Student: The target is a tail protein from a viral metagenome, with this sequence: MVCTTITVTEPPVDVTVVQAGFARSSLGVRTYLNSDCQVPYLDINNTKEAVMVGIAFSNRLFLSKTVRVTASFTRPDGSVAALSGNATFIGPDIVGGETVYLEGIQNYQIGTYSGLTATAATV

The starting design is a 93-residue minibinder: SPSWTVLIMADERGDRVRISLRLESPAGRVRDLSIELPARGKRASEIVADFERGIRARYGREISEREMLVTLAALPQVRRNLIVLLGLDPDDD

Predicted starting complex, target first:
Amino acid sequence: MVCTTITVTEPPVDVTVVQAGFARSSLGVRTYLNSDCQVPYLDINNTKEAVMVGIAFSNRLFLSKTVRVTASFTRPDGSVAALSGNATFIGPDIVGGETVYLEGIQNYQIGTYSGLTATAATV
Amino acid sequence: SPSWTVLIMADERGDRVRISLRLESPAGRVRDLSIELPARGKRASEIVADFERGIRARYGREISEREMLVTLAALPQVRRNLIVLLGLDPDDD
């Protein structure tokens, strides 16, 4: 009988942004807004500014990975906002797709939002 | 980087060989895999190909993608263990 022990190291994992859009959460359901750059005549009194970011991993050979996502945008009043957050993904058994929801502390303003950009990196 | 530990066992059973892997995940979870194969008159590469095929047929539905990838990464060492166990020519592939 021949016995050998080896170590297999998981390869490096890179993450890229594949999509970003303005979003909302209603009753725990997170959706993109129908107009990515516009918040039309919604009842926004209790709707927080939010961005949903689609990401892709270069491989899925990991137990878990934490991704830091940052998004920035320009409000209808011309001010600039940035949102960031961390999300943790469990290897190949991730459920529901590869998106990160970033929620701000201010409600949406009525008008046109612009300049949405997003970045993502493993931490 | 997270690391898996793989214990590779090759045991001669007459004209056959039993190849067993114990996969230990970075979290410490253990999976045992075992395939018994004809070895008489075969090159190490042929036995390894049969092993991979056997693993896919017997365990492919029940092990995770990560467990399968780790198993595939272990195949070069499985080949080396077979060469030692069976006294095979490492250059005859």

Where do they meet?

Tutor: Every structure and binding effect here is a computational prediction, and none is a laboratory measurement. The binder's first strand and the loop before it run along the target's N-terminal stretch, with binder W4, V6, I8 and A10 making backbone hydrogen bonds to target V8, I6, T4 and V2. The binder's second helix covers the side chains of that stretch, and its R66 and L69 reach the target loop around L61.

Student: What's the likely effect of S3T with V6W in the first round?

Tutor: A predicted loss in binding, so the starting design remains our baseline, the best so far. Binder S3 only grazes target T7, V8 and T9, while binder V6 rests against target I6 within the strand pairing. The variant has no reliable placement on the target. Tryptophan may be too bulky there, but the two changes aren't separated.

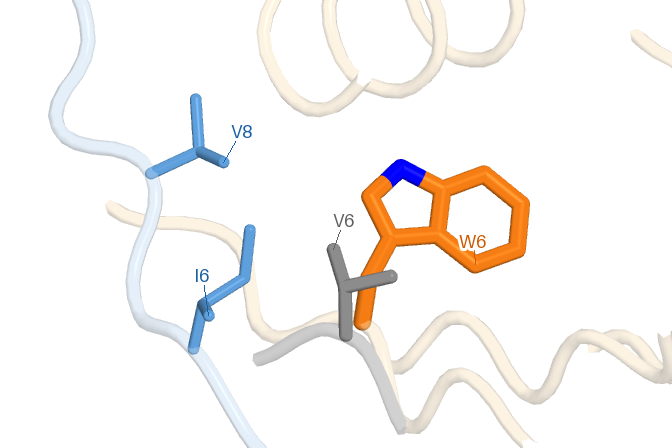
V6W near target I6 and V8, with the variant overlaid on the earlier design's pose; in close-ups the old side chain is gray, the new one orange and target residues blue. Only one of the repeated predictions is pictured each time, with dashes for its possible hydrogen bonds; the description keeps to bonds found in a majority of the models.

Student: If I leave E65S with V84A out of my panel, do I miss a better binder?

Tutor: Yes, keep it; it is predicted to bind better and becomes the baseline. Both changes lie in the second helix. Binder E65 skims target R60 and P92, and serine skims L63 and P92 instead. Binder A84 keeps little of valine's contact with target V2. Meanwhile, binder R66 gains a salt bridge to target E10, and binder L69 adds contact with target F62 and L63. Removing a neighboring negative charge may free R66 to pair with the target, though either change could be responsible.

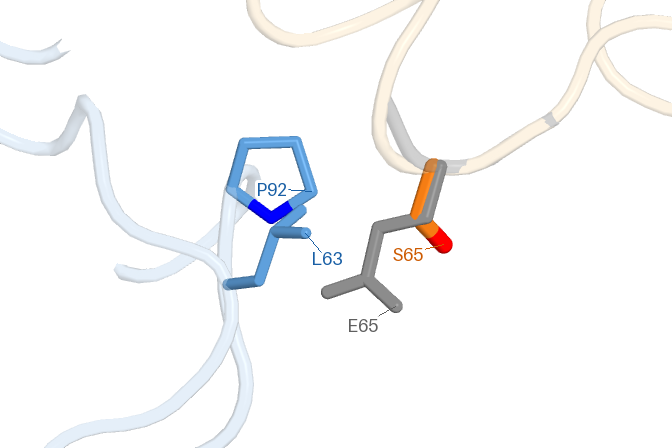
E65S beside target L63 and P92, with the old binder overlaid on the new pose.

Student: Is binding worse or better with S3D and D11E?

Tutor: Worse, by prediction, so neither is kept. In the baseline, binder S3 lightly touches target T7 to T9, and binder D11 lies against target M1 at the other end of the pairing. The variant can't be placed with confidence, so its contacts offer no explanation.

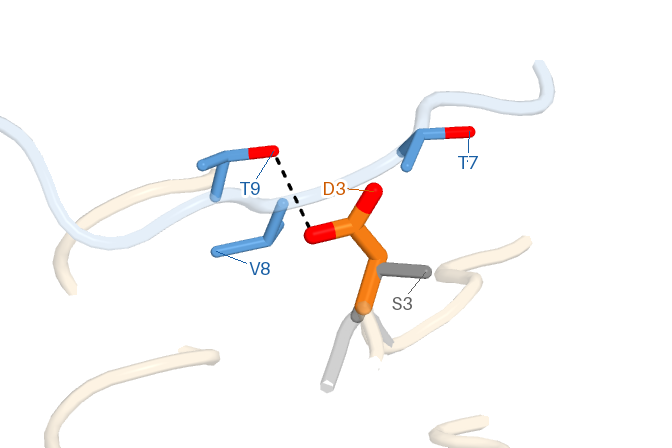
S3D with target T7, V8 and T9.

Student: I'm deciding whether to order R56Q with R66A. Does it bind better or worse than the baseline?

Tutor: Worse; predicted binding drops, and both arginines stay. Binder R56, in the first helix, forms a salt bridge with target D93, although it also sits near the like charge of target R60. Glutamine makes no lasting contact. Alanine at binder position 66 still touches target L63 but cannot pair with target E10. Losing these salt bridges plausibly outweighs any relief from repulsion.

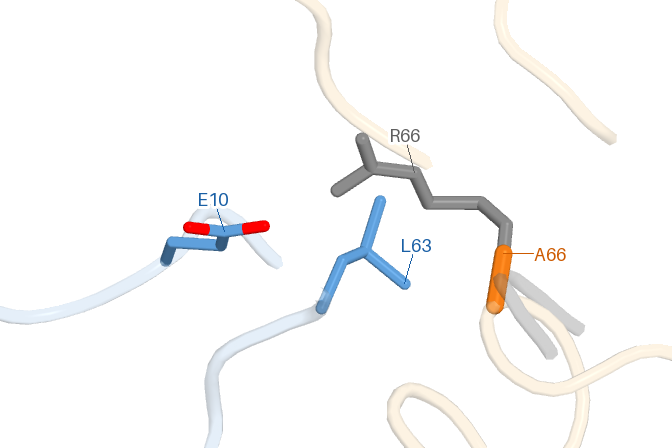
R66A with target E10 and L63.

Student: Does the variant with D11Y, S65I and N81G hold on more tightly?

Tutor: Seemingly not; its predicted grip loosens, no dependable pose emerges, and the baseline stands. Binder D11 contacts target M1, and binder S65 brushes target L63 and P92. Binder N81 lies against target V2 and hydrogen-bonds to target T4. Glycine removes that side chain and tends to destabilize helices, making it a reasonable suspect among the three.

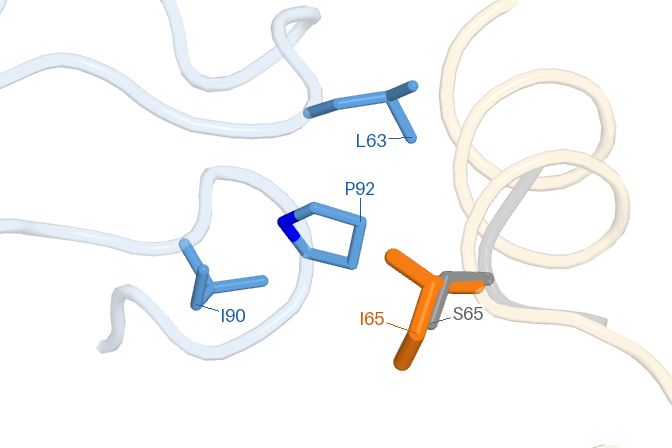
S65I with target L63, I90 and P92.

Student: What's the likely effect of V6I, L72S and Q77Y?

Tutor: A large loss in binding is expected, so all are discarded. Binder V6 meets target I6, while in the second helix L72 rests on target R60 and P92, and Q77 on target T4 and I6. The variant has no trustworthy pose. Serine gives up nonpolar surface, and the two larger residues might crowd target I6, but I can't divide the blame.

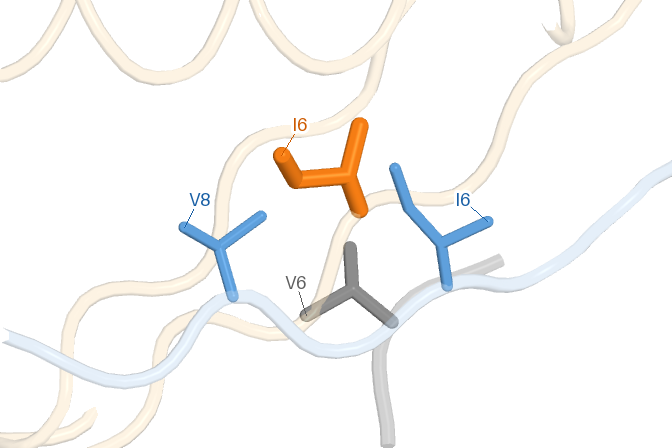
V6I with target I6 and V8.

Student: Would skipping L69I with L75E mean missing a better binder?

Tutor: No, skip it; computed binding declines, and the baseline holds. Binder L69 contacts target E10, L61, F62, L63 and P92, and isoleucine keeps all but E10. Binder L75 grazes target R60, yet glutamate forms no steady salt bridge there. Binder R56 gains a hydrogen bond to the backbone of target P92, evidently not enough to compensate. Isoleucine's branching may suit the helix less well, though its effect isn't isolated.

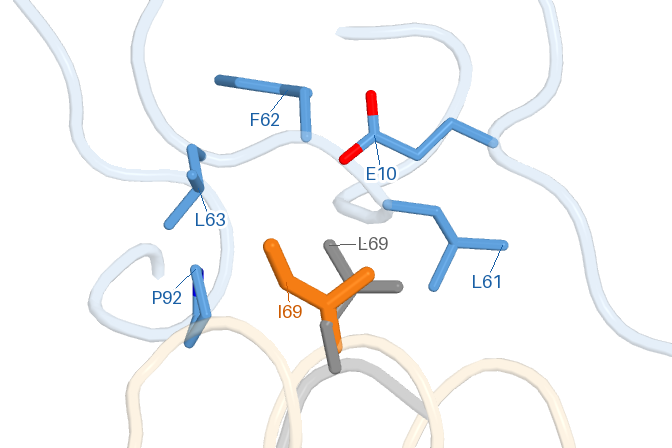
L69I among target E10, L61, F62, L63 and P92.

Student: Is binding worse or better with V6A and R79K?

Tutor: Better in the prediction, and both enter the baseline. Like valine, binder A6 makes the backbone hydrogen bond and packs against target I6. Binder position 79, in the second helix, has no stable target contact with either residue. The contacts don't explain the gain, though a smaller side chain at position 6 might let the strands settle together more easily.

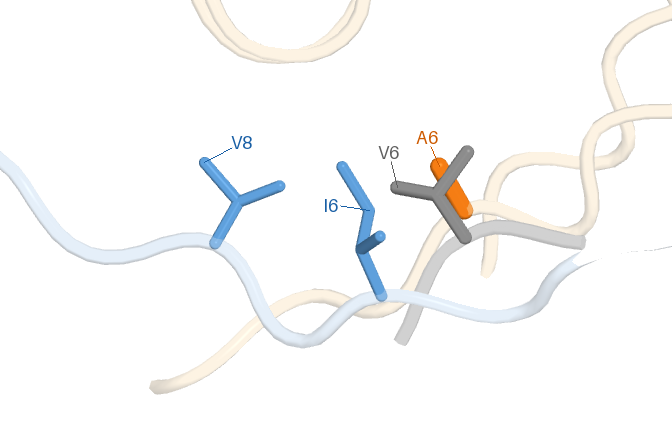
V6A with target I6 and V8.

Student: Before I order L72F with A84W, does it bind better or worse than the baseline?

Tutor: Far worse; predicted binding drops sharply, and neither is carried forward. Binder L72 sits against target R60 and P92, and binder A84 just reaches target V2. With both aromatics in place, there is no convincing pose. Either ring may be too large for the helix to lie against the target.

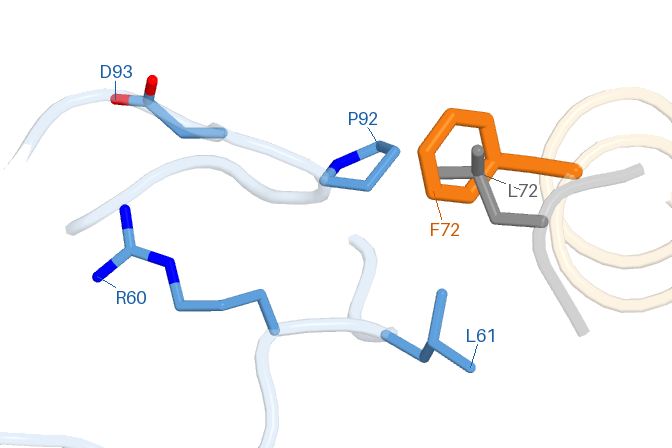
L72F with target R60, L61, P92 and D93.

Student: Does the R40L variant hold on more tightly?

Tutor: Seemingly not; its modelled grip stays similar, so R40 remains. Neither residue at this binder loop position steadily touches the target. Elsewhere, target R60 loses both its salt bridge with binder E52 and its closeness to binder R56, which may offset each other. Binder L69 also loses contact with target E10, suggesting that this contact is dispensable.

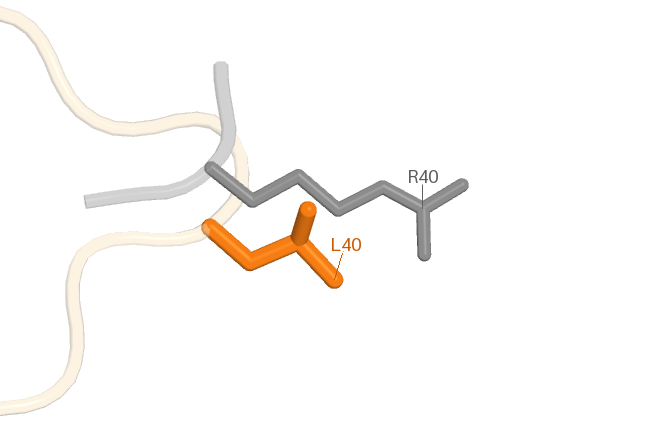
R40L, with no target residue close enough to draw.

Student: What's the likely effect of M9S?

Tutor: A predicted gain in binding, and it joins the baseline. Binder M9, in the first strand, packs against target C3, whereas serine only brushes target V2 and C3. Binder R56 also trades its salt bridge with target D93 for a hydrogen bond to the backbone of target P92. The gain belongs to this single change, but its cause is unclear. Perhaps holding a flexible methionine in place costs more than its contact returns.

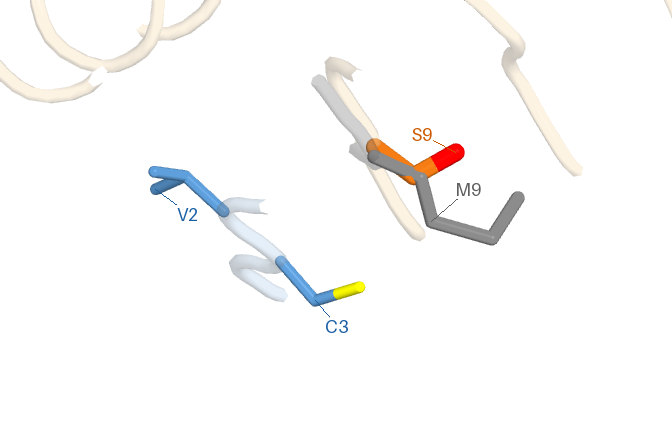
M9S with target V2 and C3.

Student: If I pass over L23I, E62S and T71V as a set, do I miss a better binder?

Tutor: Yes, keep it; it is expected to bind better, and all three carry forward. They sit in the binder's second strand, a loop and the second helix, respectively, and none has a steady target contact before or after. Binder W4 now packs against target V8, so the benefit may come indirectly, through the binder's own fold. No single change can take the credit.

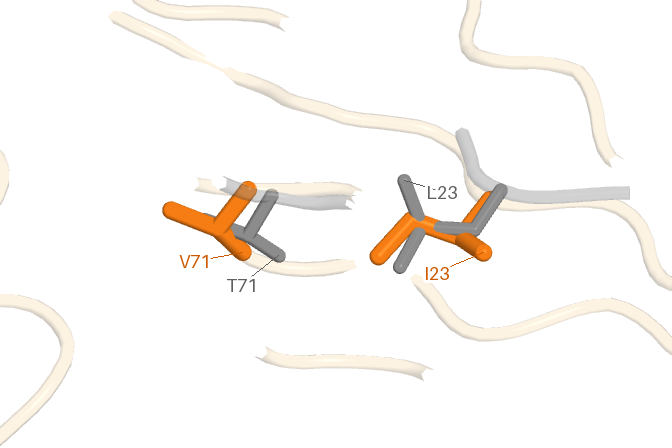
L23I and T71V, with no target residue near enough to show.

Student: Is binding worse or better with L7I and A73W?

Tutor: Much worse, as computed, so the baseline is unchanged. Binder L7 skims target C3 to T5, and isoleucine packs against T5. Binder A73 nestles against target V8 and L61, while tryptophan spreads across target V8 to P11 and hydrogen-bonds to the L61 backbone. Binder S9 and L72 gain contacts too. However, binder W4 and A6 lose their packing on target V8 and I6, and binder E52 loses its salt bridge to target R60. The large ring may wedge the interface out of shape, so added contacts need not mean a better fit.

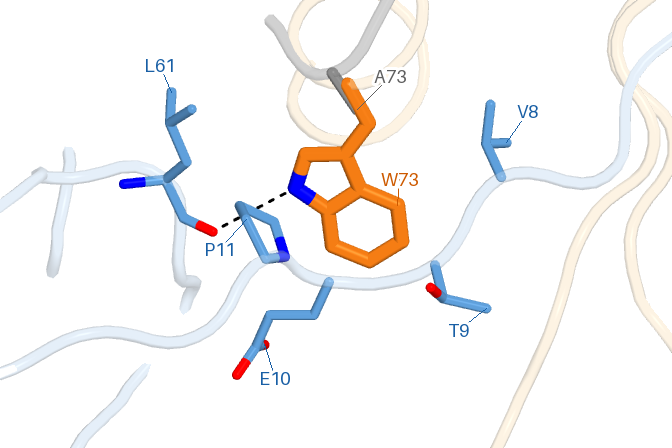
A73W with target V8, T9, E10, P11 and L61.

Student: I'm weighing an order for L72Q. Is it better or worse than the baseline?

Tutor: Far worse; predicted binding falls steeply, and leucine stays. Binder L72 lies on target R60 and P92, and the glutamine variant finds no reliable pose. This round isolates the position. Proline's ring and the hydrocarbon part of arginine offer a nonpolar surface, which probably suits leucine much better than a polar amide.

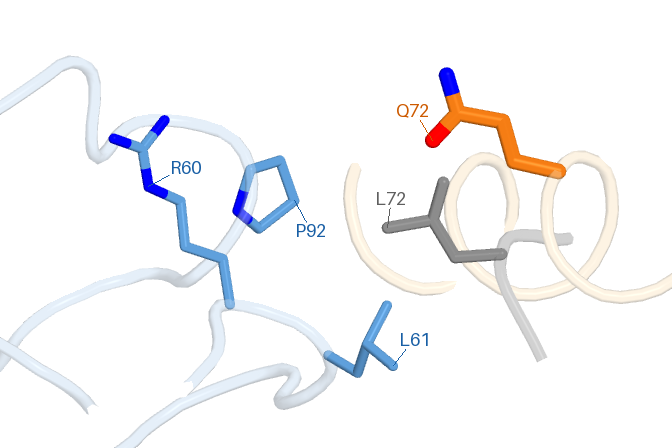
L72Q with target R60, L61 and P92.

Student: Does the A10E variant grip the target more tightly?

Tutor: Seemingly not; its predicted hold is about the same, and alanine is retained. Either residue at binder position 10 makes the backbone hydrogen bond to target V2. Because the main chain supplies that bond, the side chain may matter little.

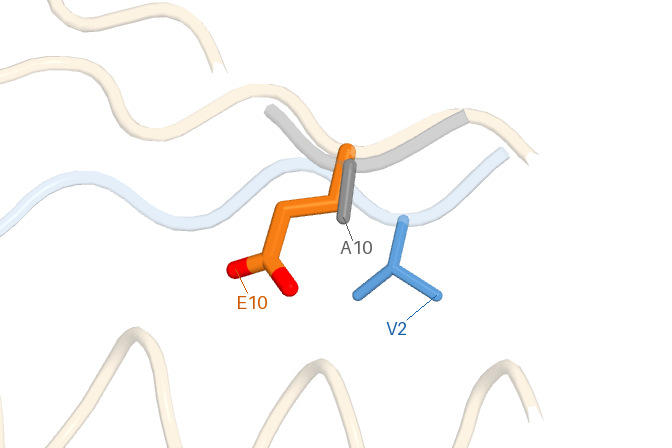
A10E with target V2.

Student: What's the likely effect of S3L?

Tutor: Binding is predicted to weaken, so serine stays. Binder S3 grazes target T7, while leucine grazes V8 and T9 instead. Such faint contacts don't explain much. Leucine may simply add nonpolar surface to a loop with nowhere to bury it.

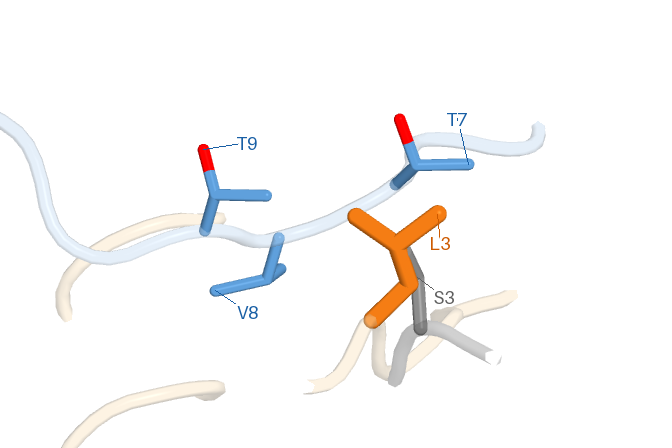
S3L with target T7, V8 and T9.

Student: Would omitting A6V with L69E cost me a better binder?

Tutor: No, omit it; predicted binding declines greatly, with no credible pose, and the baseline stands. Binder A6 pairs with target I6, and binder L69 contacts target L61, F62 and L63. Burying a charge against that hydrophobic patch is probably costly. Valine at position 6 allows a pose in earlier designs, which points toward L69E, though both may contribute.

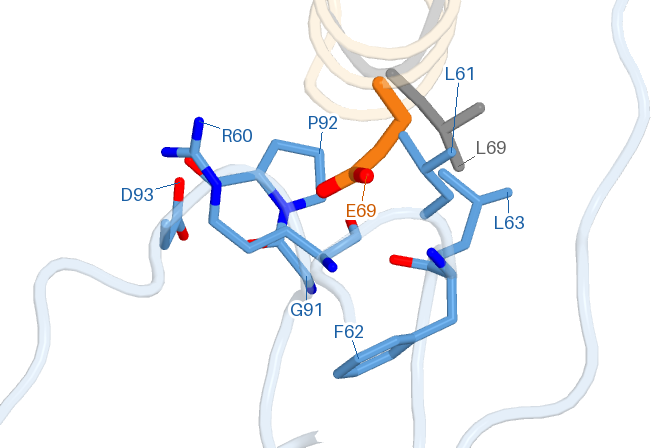
L69E with target R60 to L63 and G91 to D93, the variant overlaid on the earlier design's pose.

Student: Is binding worse or better with K79R?

Tutor: Neither; it is predicted to be about unchanged, and K79 stays. Neither side chain makes steady target contact. Since this reverses half of the V6A and R79K round without apparent cost, V6A probably accounts for that gain.

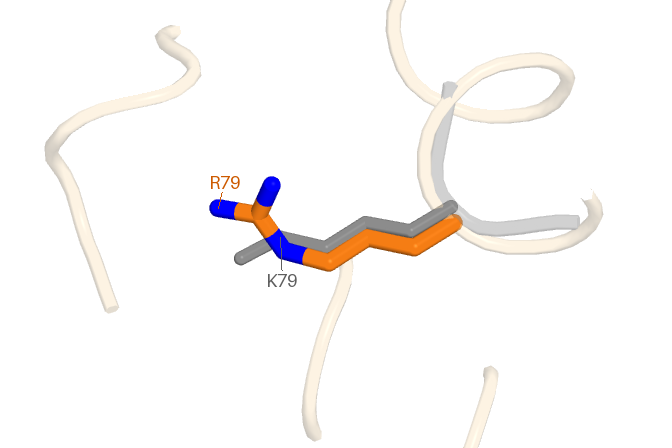
K79R, with no target residue within drawing range.

Student: Which design comes out best overall?

Tutor: The one carrying V6A, M9S, L23I, E62S, E65S, T71V, R79K and V84A. It is predicted to bind far better than the start, with a confidently modelled interface. Its sequence is: SPSWTALISADERGDRVRISLRIESPAGRVRDLSIELPARGKRASEIVADFERGIRARYGRSISSREMLVVLAALPQVKRNLIALLGLDPDDD

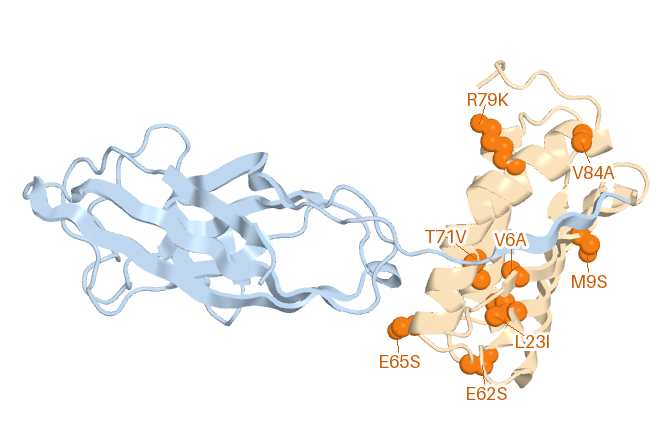
The whole final complex, with the target pale blue, the binder pale orange and side chains that differ from the start as orange spheres.

Student: What does this target want from a binder?

Tutor: The predictions favor backbone pairing of binder positions 4, 6, 8 and 10 along target V2 to V8, with small side chains nearby: serine at 3 and 9, and probably alanine at 6. Position 10 accepts alanine or glutamate.

On the second helix, they favor leucine at 69 for target L61 to L63, leucine at 72 for target R60 and P92, and a small residue at 73. Binder Q77, N81 and L85 cover the target's first residues, and binder R66 pairs with target E10, though none of these is tested alone.

They argue against polar or charged replacements for the two leucines and, less directly, against bulky aromatics at binder positions 6, 72, 73 and 84, or removing R56 and R66 together.